Our target is a bacterial ketosteroid isomerase-like protein, and our binder is an antibody Fv.

The target sequence: MTASTVTPPSEMSDEDKLALAREMFHAWDTKDWEGVIDLFADDGVLHSVMQEPLVGRDVVGERIRALGAITERITLRILAIGIIDGKVFVQRVDDFDTVTGSHGEVPVVGILSIAGGRVTEWLEYYDRPSLLVGMGVDAPAH

The starting antibody: VH: QVQLVQSGAEVKKPGASVKVSCKASGYTFIFYYIVWVRQAPGQGLEWMGDLRAFDGDTFYSENFKGRVTMTRDTSTSTVYMELSSLRSEDTAVYYCARARTRKSRYTHWGQGTLVTVSS VL: DIQMTQSPSSLSASVGDRVTITCQASQDINKYLSWYQQKPGKAPKLLIYYASNLKDGVPSRFSGSGSGQDYTLTISSLQPEDFATYYCLQTYKSPATFGQGTKLEIK

Co-folded model of the target and the binder:
């Protein structure tokens, strides 16, 4: 029996991690770009796995603001979500329109590591040529 | 609906302490910061400090360091601000506000708590 | 600590006027600046965040601009309900700091 008035902070429950992930997807769906950025830890990582990782909330923020500037509408349609090995796994389709009139529907698997009420790492698995086509960017030869 | 509801007005004598509460509802309390800001009669807004609800980590303005203590109770979603060694200059309306990070804007505010320190 | 110098301290204007209020930070704050409106006896109300983003529900006559150390709030056509005190706030570094405020009065 301890008499301490201070206990170590608890780890986040799976329910808390899922709640934060849903807050993240809601922020995207409502184009709340500063809200998206706020959900990353200071040293948080956003990593489209075929590209270099974006390290730190400020660097992630630059990318999110740039994406937001070209986005007319976006819906992250969640097909399945759950906890595997303490991380949030989400199967979704990103359904979007750009301000220039392009349209895309890109299947994505995301894996979110969450600690302290913040996203510490977000891995994104998707076909990048499909994303570029949806954004109205010319596909690379081949 | 996000709400921050503060405790009622207080009248204190110099040298006493006051503890103001800020009860949060309508959101996941531990994901946010609560910020304390005060305003003396006829004066501007003065930032006092903040508390990270997840673990209770705090940052205090140097003007209040040594006299201010901020705590929270996650079971009641409530933050407390205690100011000790009160002076007449501490007469003010004390506000709590919610922020997602230390760098983010204050989207929701409590109604304010008048603390009067009578000489 | 980052000091925020807000000007003017007070301003008299008529309905329909264009009003400009400025804040200068003592160092670069990387657009982590927000603007608040406060009416007597009320809590402050967020208008603008990240220098230029209009909060939902705030009338479009309010706009914000700036970068680095220099930031501006503009009201393009002043309405009777806009007579209030306005504050800027930097949140780039702790401690966060408010400007001194600008009291906007009807002339």
């Amino acid at each position: 029996m301890t008499a301490s008035t201070v206990t170590p902070p608890s780890e986040m429950s799976d329910e808390d991690k899922l709640a934060l992930a849903r807050e993240m997807f809601h922020a995207w769906d409502t184009k709340d770009w500063e809200g998206v950025i706020d959900l990353f830890a200071d040293d948080g990582v956003l990593h489209s796995v075929m590209q270099e990782p974006l390290v730190g909330r400020d660097v992630v923020g630059e990318r999110i603001r740039a994406l937001g500037a070209i986005t007319e509408r976006i819906t992250l349609r969640i097909l399945a979500i759950g906890i595997i090995d303490g991380k949030v796994f989400v199967q979704r389709v990103d359904d979007f329109d750009t301000v220039t009139g392009s349209h895309g529907e890109v299947p994505v698997v995301g894996i979110l590591s969450i600690a302290g009420g913040r996203v510490t790492e977000w891995l994104e698995y998707y076909d990048r040529p499909s994303l570029l086509v949806g954004m109205g960017v010319d596909a690379p030869a081949h | 609906q996000v709400q921050l509801v503060q405790s009622g007005a207080e009248v204190k004598k110099p040298g006493a302490s006051v503890k103001v509460s800020c009860k949060a509802s309508g959101y996941t309390f531990i994901f946010y910061y609560i910020v304390w800001v005060r305003q003396a009669p006829g004066q501007g807004l003065e930032w006092m400090g903040d508390l990270r609800a997840f673990d209770g980590d705090t940052f205090y303005s140097e003007n209040f360091k040594g006299r201010v203590t901020m705590t929270r109770d996650t079971s009641t979603s409530t933050v407390y601000m205690e100011l000790s060694s009160l002076r007449s200059e501490d007469t003010a309306v004390y506000y709590c506000a919610r922020a997602r990070t230390r760098k983010s804007r204050y989207t929701h505010w409590g109604q304010g708590t008048l603390v009067t320190v009578s000489s | 600590d980052i000091q925020m110098t807000q000007s003017p301290s007070s301003l008299s204007a008529s309905v329909g006027d264009r009003v400009t209020i400025t804040c200068q930070a003592s160092q670069d704050i990387n657009k982590y600046l927000s603007w608040y409106q406060q009416k007597p006896g009320k809590a402050p109300k967020l208008l603008i965040y990240y220098a230029s983003n209009l909060k939902d529900g705030v009338p479009s006559r309010f706009s914000g601009s700036g970068s680095g150390q220099d930031y501006t709030l503009t009201i393009s056509s002043l309405q009777p309900e806009d007579f209030a005190t306005y504050y800027c706030l930097q949140t780039y570094k702790s401690p966060a700091t408010f400007g001194q405020g600008t009291k906007l009065e009807i002339k």

The site combines an uncharged stretch, including P9, M12, L20, G116 and G117, with a charged surface carrying E34, D38, R57, D58, R65 and R118. Antibody residues take H: or L: for the heavy or light chain and are numbered sequentially along each, while residues without a prefix are the target's. Every structure and binding outcome here is computed, and none is measured. We compare each design with the incumbent, the best so far.

We begin with H:F54L + L:Y50Q, which is predicted to bind far worse than the starting antibody. Originally, H:F54 in CDR-H2 rests against M12 and G116, while L:Y50 in CDR-L2 lies against E34 and R65 and hydrogen-bonds to R65. The variant has no reliable placement on the target, so we cannot read its contacts. Removing a broad aromatic surface from each chain may be too much.

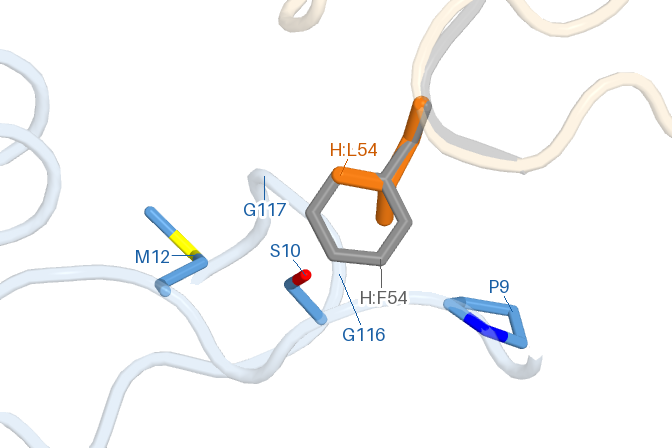
H:F54L, laid onto the earlier pose near P9, M12 and G116, with the old side chain gray, the new one orange and target residues blue. These views use one predicted model apiece and draw its polar contacts as dashes; the text counts only contacts that most of the models share.

Under H:F54G + H:R100G + L:Y50R, the modelled interaction is strongly disfavoured. H:R100, in CDR-H3, had a salt bridge to E23, contact with D38 and a hydrogen bond to the G117 backbone. The glycines strip away two large side chains, and the new arginine would sit by positive R65. Any of these could hurt, and no convincing complex emerges.

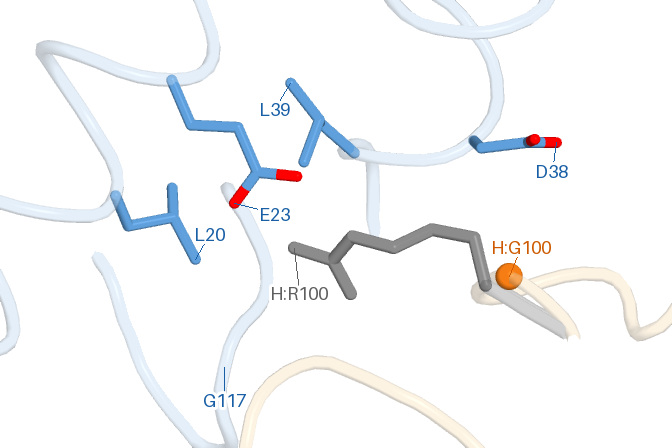
H:R100G on the earlier pose, with E23, D38 and G117.

If we make H:D55L + L:Y50Q, the antibody is expected to bind far worse. H:D55 in CDR-H2 touched P9, which seems a reasonable neighbour for leucine, yet the docking is again uncertain. This second loss involving L:Y50Q casts suspicion on that change without isolating it.

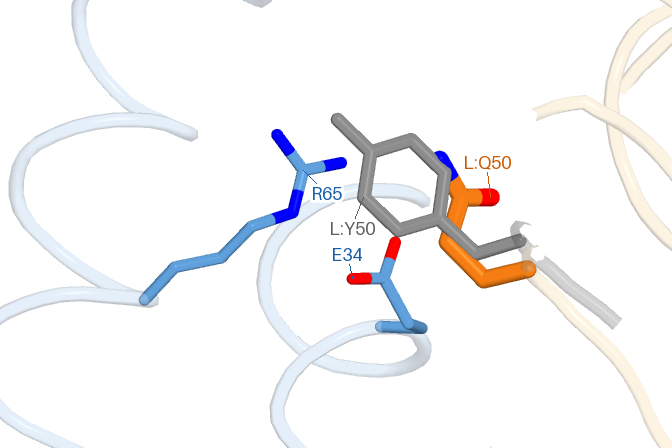
L:Y50Q beside E34 and R65.

The outcome of H:F31W + H:R100E + L:Y50S is a large predicted loss of binding. H:F31 in CDR-H1 nestled among M12, D16, A19, L20 and G117, where tryptophan needs more room. Glutamate puts a negative charge near E23 and D38, and serine gives up the light-chain ring. With no trustworthy pose, these remain possible causes, and we keep the starting antibody.

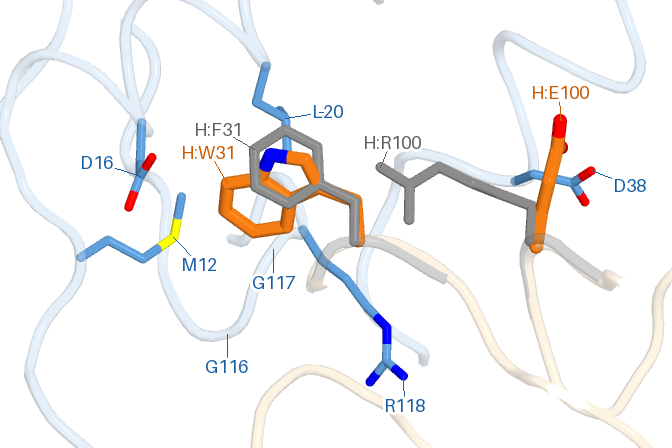
H:R100E and H:F31W on the earlier pose, among M12, L20, D38 and G117.

Next is H:T101N, which computes as better than the incumbent. This CDR-H3 threonine simply leaned on D38 and R57. Asparagine hydrogen-bonds to both the side chain and the backbone of D38. Its amide reaches farther and can donate and accept hydrogen bonds, which probably suits this polar patch. Since it is the only change, it earns the credit, and we carry it forward.

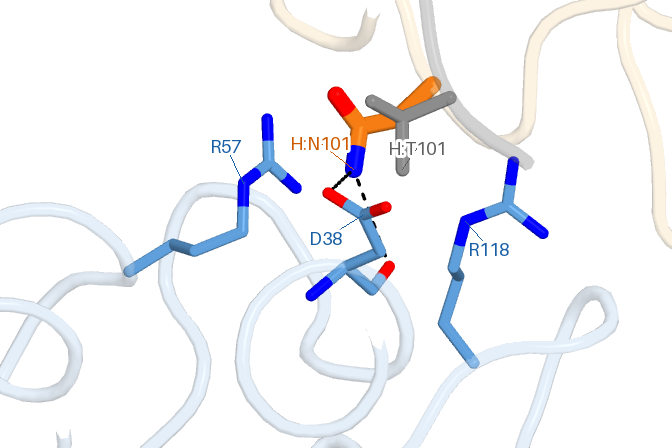
H:T101N with D38, R57 and R118.

With H:F31Y + H:D57E + H:K103E, the interaction is predicted to be favoured. H:Y31 keeps contact with M12 and G117 and a backbone hydrogen bond to R118, trading D16 and L20 for G116. Position H:57 in CDR-H2 has no lasting contact either way. In CDR-H3, H:K103 only grazed R57 and D58, whereas glutamate forms a salt bridge with R57, albeit close to negative D58.

Elsewhere, H:N101 gains a hydrogen bond to R118 and H:S104 one to D38, while H:Y32 loses its bond to E23 and H:F54 leaves S10 and M12. The salt bridge is an appealing explanation, but the changes arrive together, and all three join the incumbent.

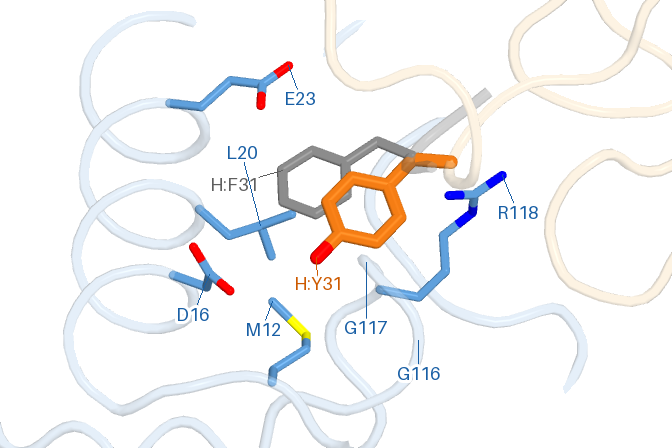
H:F31Y near M12, L20, G116, G117 and R118.

If H:F54L + H:R100L + H:N101Y is made, we expect much weaker binding. In the incumbent, H:F54 now covers P9 and G116, H:R100 hydrogen-bonds to G117 and R118, and H:N101 links D38 with R118. The variant cannot be placed with confidence. A greasy leucine and a bulky tyrosine plausibly disrupt that polar network, though the ring at H:54 is gone too.

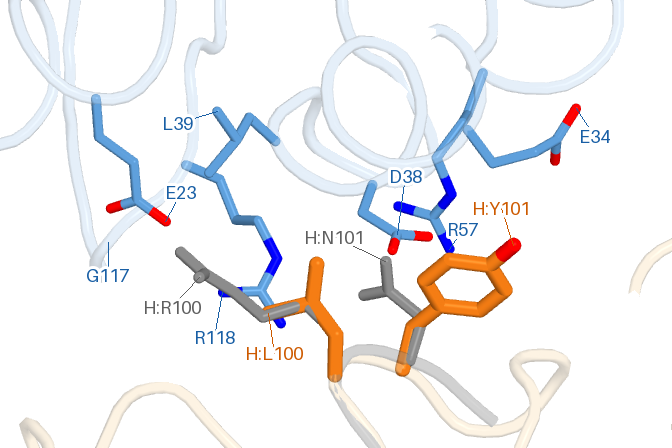
H:R100L and H:N101Y on the earlier pose, with D38, R57, G117 and R118.

The outcome of H:I30T + H:F54Y is a predicted gain in binding. Threonine in CDR-H1 touches P9 just as isoleucine did, and tyrosine covers P9 and G116 just as phenylalanine did. Both add a hydroxyl, which might suit a partly exposed edge, but the contacts do not explain the gain. The pair becomes part of the incumbent.

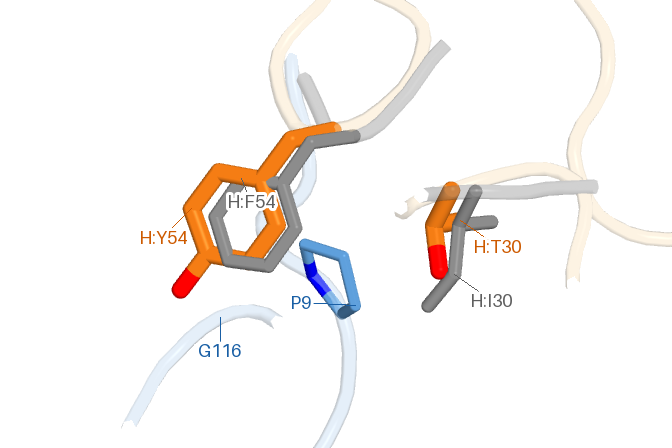
H:F54Y and H:I30T with P9 and G116.

Now take H:Y31F + H:R100K + H:S104F, modelled as far worse than the incumbent. H:Y31 lay against L20, G116 and G117, and H:S104 hydrogen-bonded to D38, which a phenylalanine side chain cannot do. Lysine keeps the charge at H:100 but lacks arginine's flat group of hydrogen-bond donors. No dependable structure tells us which matters most.

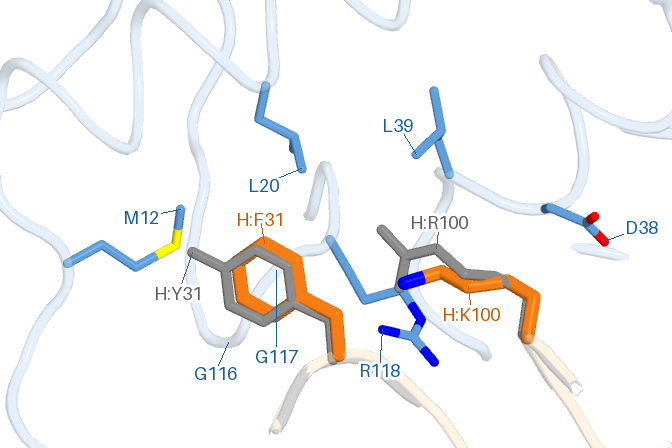
H:Y31F and H:R100K on the earlier pose, with L20, D38, G117 and R118.

Under H:Y33W + H:Y54K, predicted binding is heavily disfavoured. H:Y33 in CDR-H1 only brushed R118, and tryptophan finds no stable partner. Lysine loses the tyrosine's contacts with P9 and G116, the antibody shifts, and H:T30 also leaves P9. A flexible, charged chain seems a poor substitute for a ring here, although the larger tryptophan may contribute.

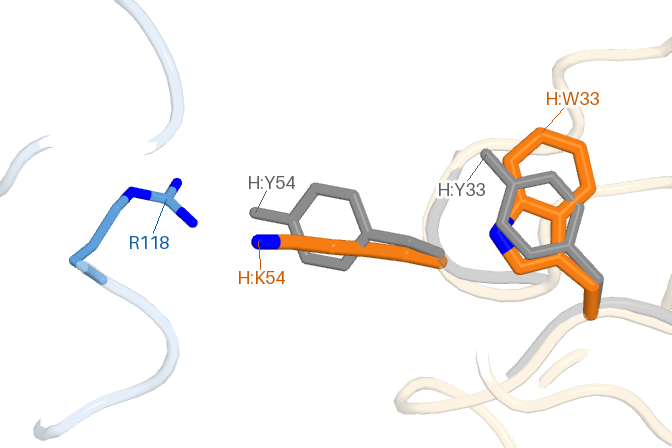
H:Y54K and H:Y33W with R118, the old binder laid onto the new pose.

If we make H:Y54D + H:E103D + L:Y50K, the antibody is predicted to bind worse. H:D54 keeps P9 and hydrogen-bonds to the S10 backbone, but gives up G116, and H:T30 loses P9. H:D103 preserves the salt bridge to R57. L:K50 still touches E34 and R65, but replaces a hydrogen bond to R65 with a like charge. L:Y32 in CDR-L1 switches its hydrogen bond from R65 to D58. Lost packing and repulsion may outweigh the new bonds.

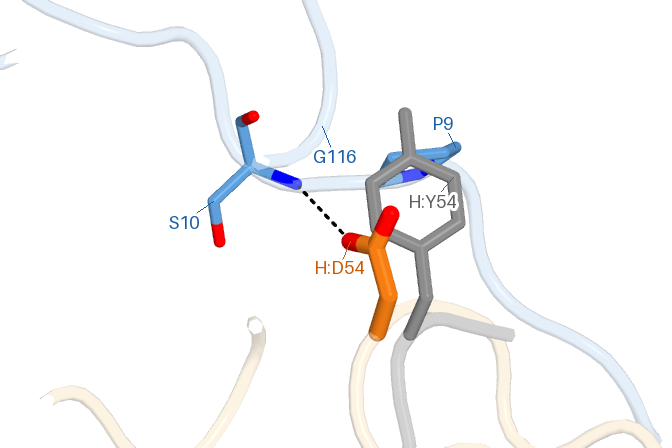
H:Y54D with P9, S10 and G116.

The outcome of L:Y49P is a computed loss of binding. This framework position touches E34 both before and after, and H:R105 even gains contact there, but L:Y32 loses its hydrogen bond to R65. Proline restricts the backbone and has no amide hydrogen, so it may disturb the neighbouring loops.

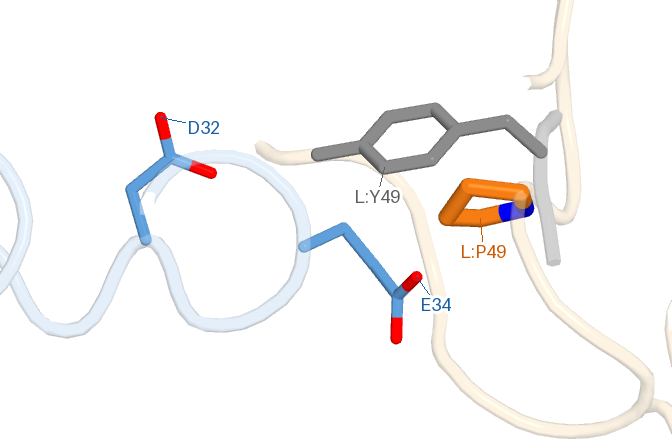
L:Y49P beside D32 and E34.

Then comes H:R100K + H:S104P + L:Y49L, predicted to be much worse than the incumbent. Lysine again replaces the arginine that bonds to G117, proline removes the hydroxyl available to D38, and leucine replaces the ring against E34. The complex is too uncertain for us to separate their effects.

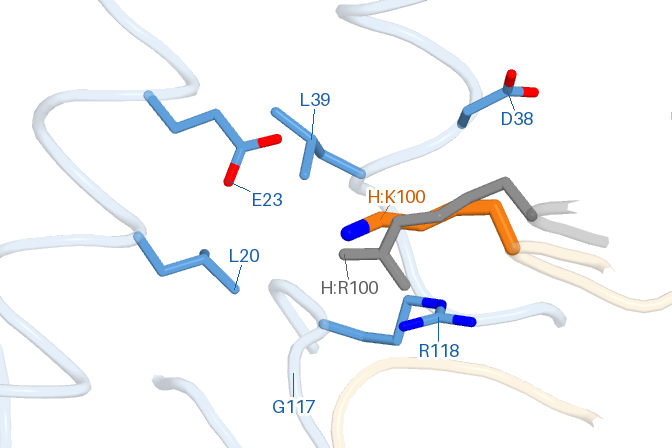
H:R100K with D38, G117 and R118.

With H:Y54V + H:R105S + L:Y49K, the modelled interaction is strongly disfavoured. Valine leaves P9 and G116 and only skims S10. Serine in CDR-H3 loses the salt bridge that H:R105 made to D38. L:K49 keeps E34 and adds a salt bridge to D32, while L:Y32 again moves from R65 to D58. The new charge pair apparently cannot repay what is lost.

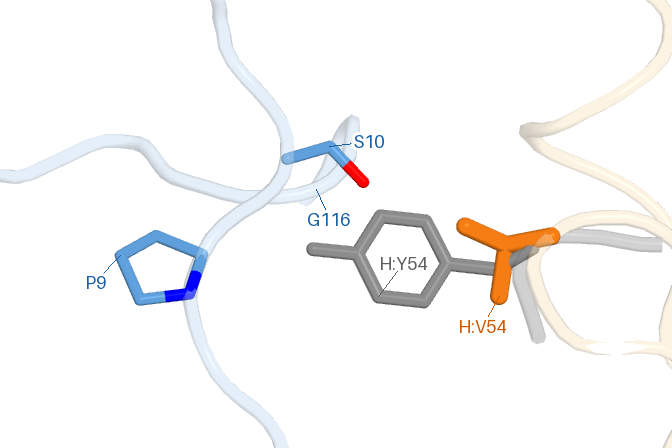
H:Y54V near P9, S10 and G116.

The best design overall therefore carries H:I30T + H:F31Y + H:F54Y + H:D57E + H:T101N + H:K103E. Its interface is modelled with confidence, and it is predicted to bind far better than the start.

Its sequence: VH: QVQLVQSGAEVKKPGASVKVSCKASGYTFTYYYIVWVRQAPGQGLEWMGDLRAYDGETFYSENFKGRVTMTRDTSTSTVYMELSSLRSEDTAVYYCARARNRESRYTHWGQGTLVTVSS VL: DIQMTQSPSSLSASVGDRVTITCQASQDINKYLSWYQQKPGKAPKLLIYYASNLKDGVPSRFSGSGSGQDYTLTISSLQPEDFATYYCLQTYKSPATFGQGTKLEIK

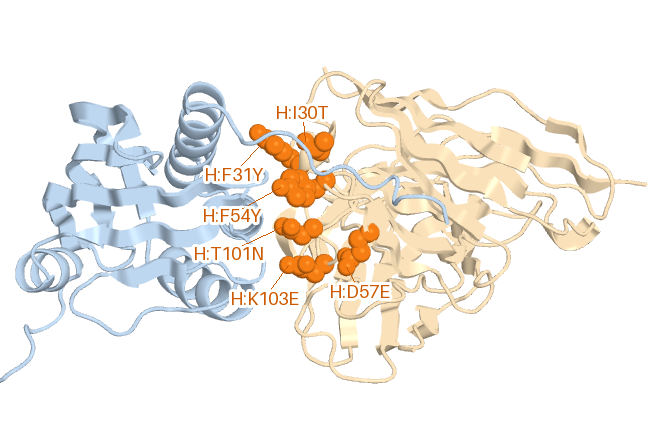
The final complex, with the target pale blue, the antibody pale orange and the changed side chains as orange spheres.

So what does this target want? On the uncharged stretch, the predictions favour aromatic rings, with tyrosine at H:31 against L20, G116 and G117, and at H:54 over P9 and G116, beside threonine at H:30. Around D38, they favour a polar CDR-H3: arginine at H:100 reaching the G117 backbone, asparagine at H:101 linking D38 and R118, serine at H:104 for a hydrogen bond and arginine at H:105 for a salt bridge. An acid at H:103 pairs with R57, and light-chain tyrosines at L:32, L:49 and L:50 serve E34 and R65.

The predictions argue against giving up the rings at H:54 and L:50, replacing H:R100 even with lysine, removing the hydrogen-bonding groups around D38, and putting proline at L:49. Only H:T101N and L:Y49P are tested alone, so the rest of this advice is inferred from contacts and combined changes.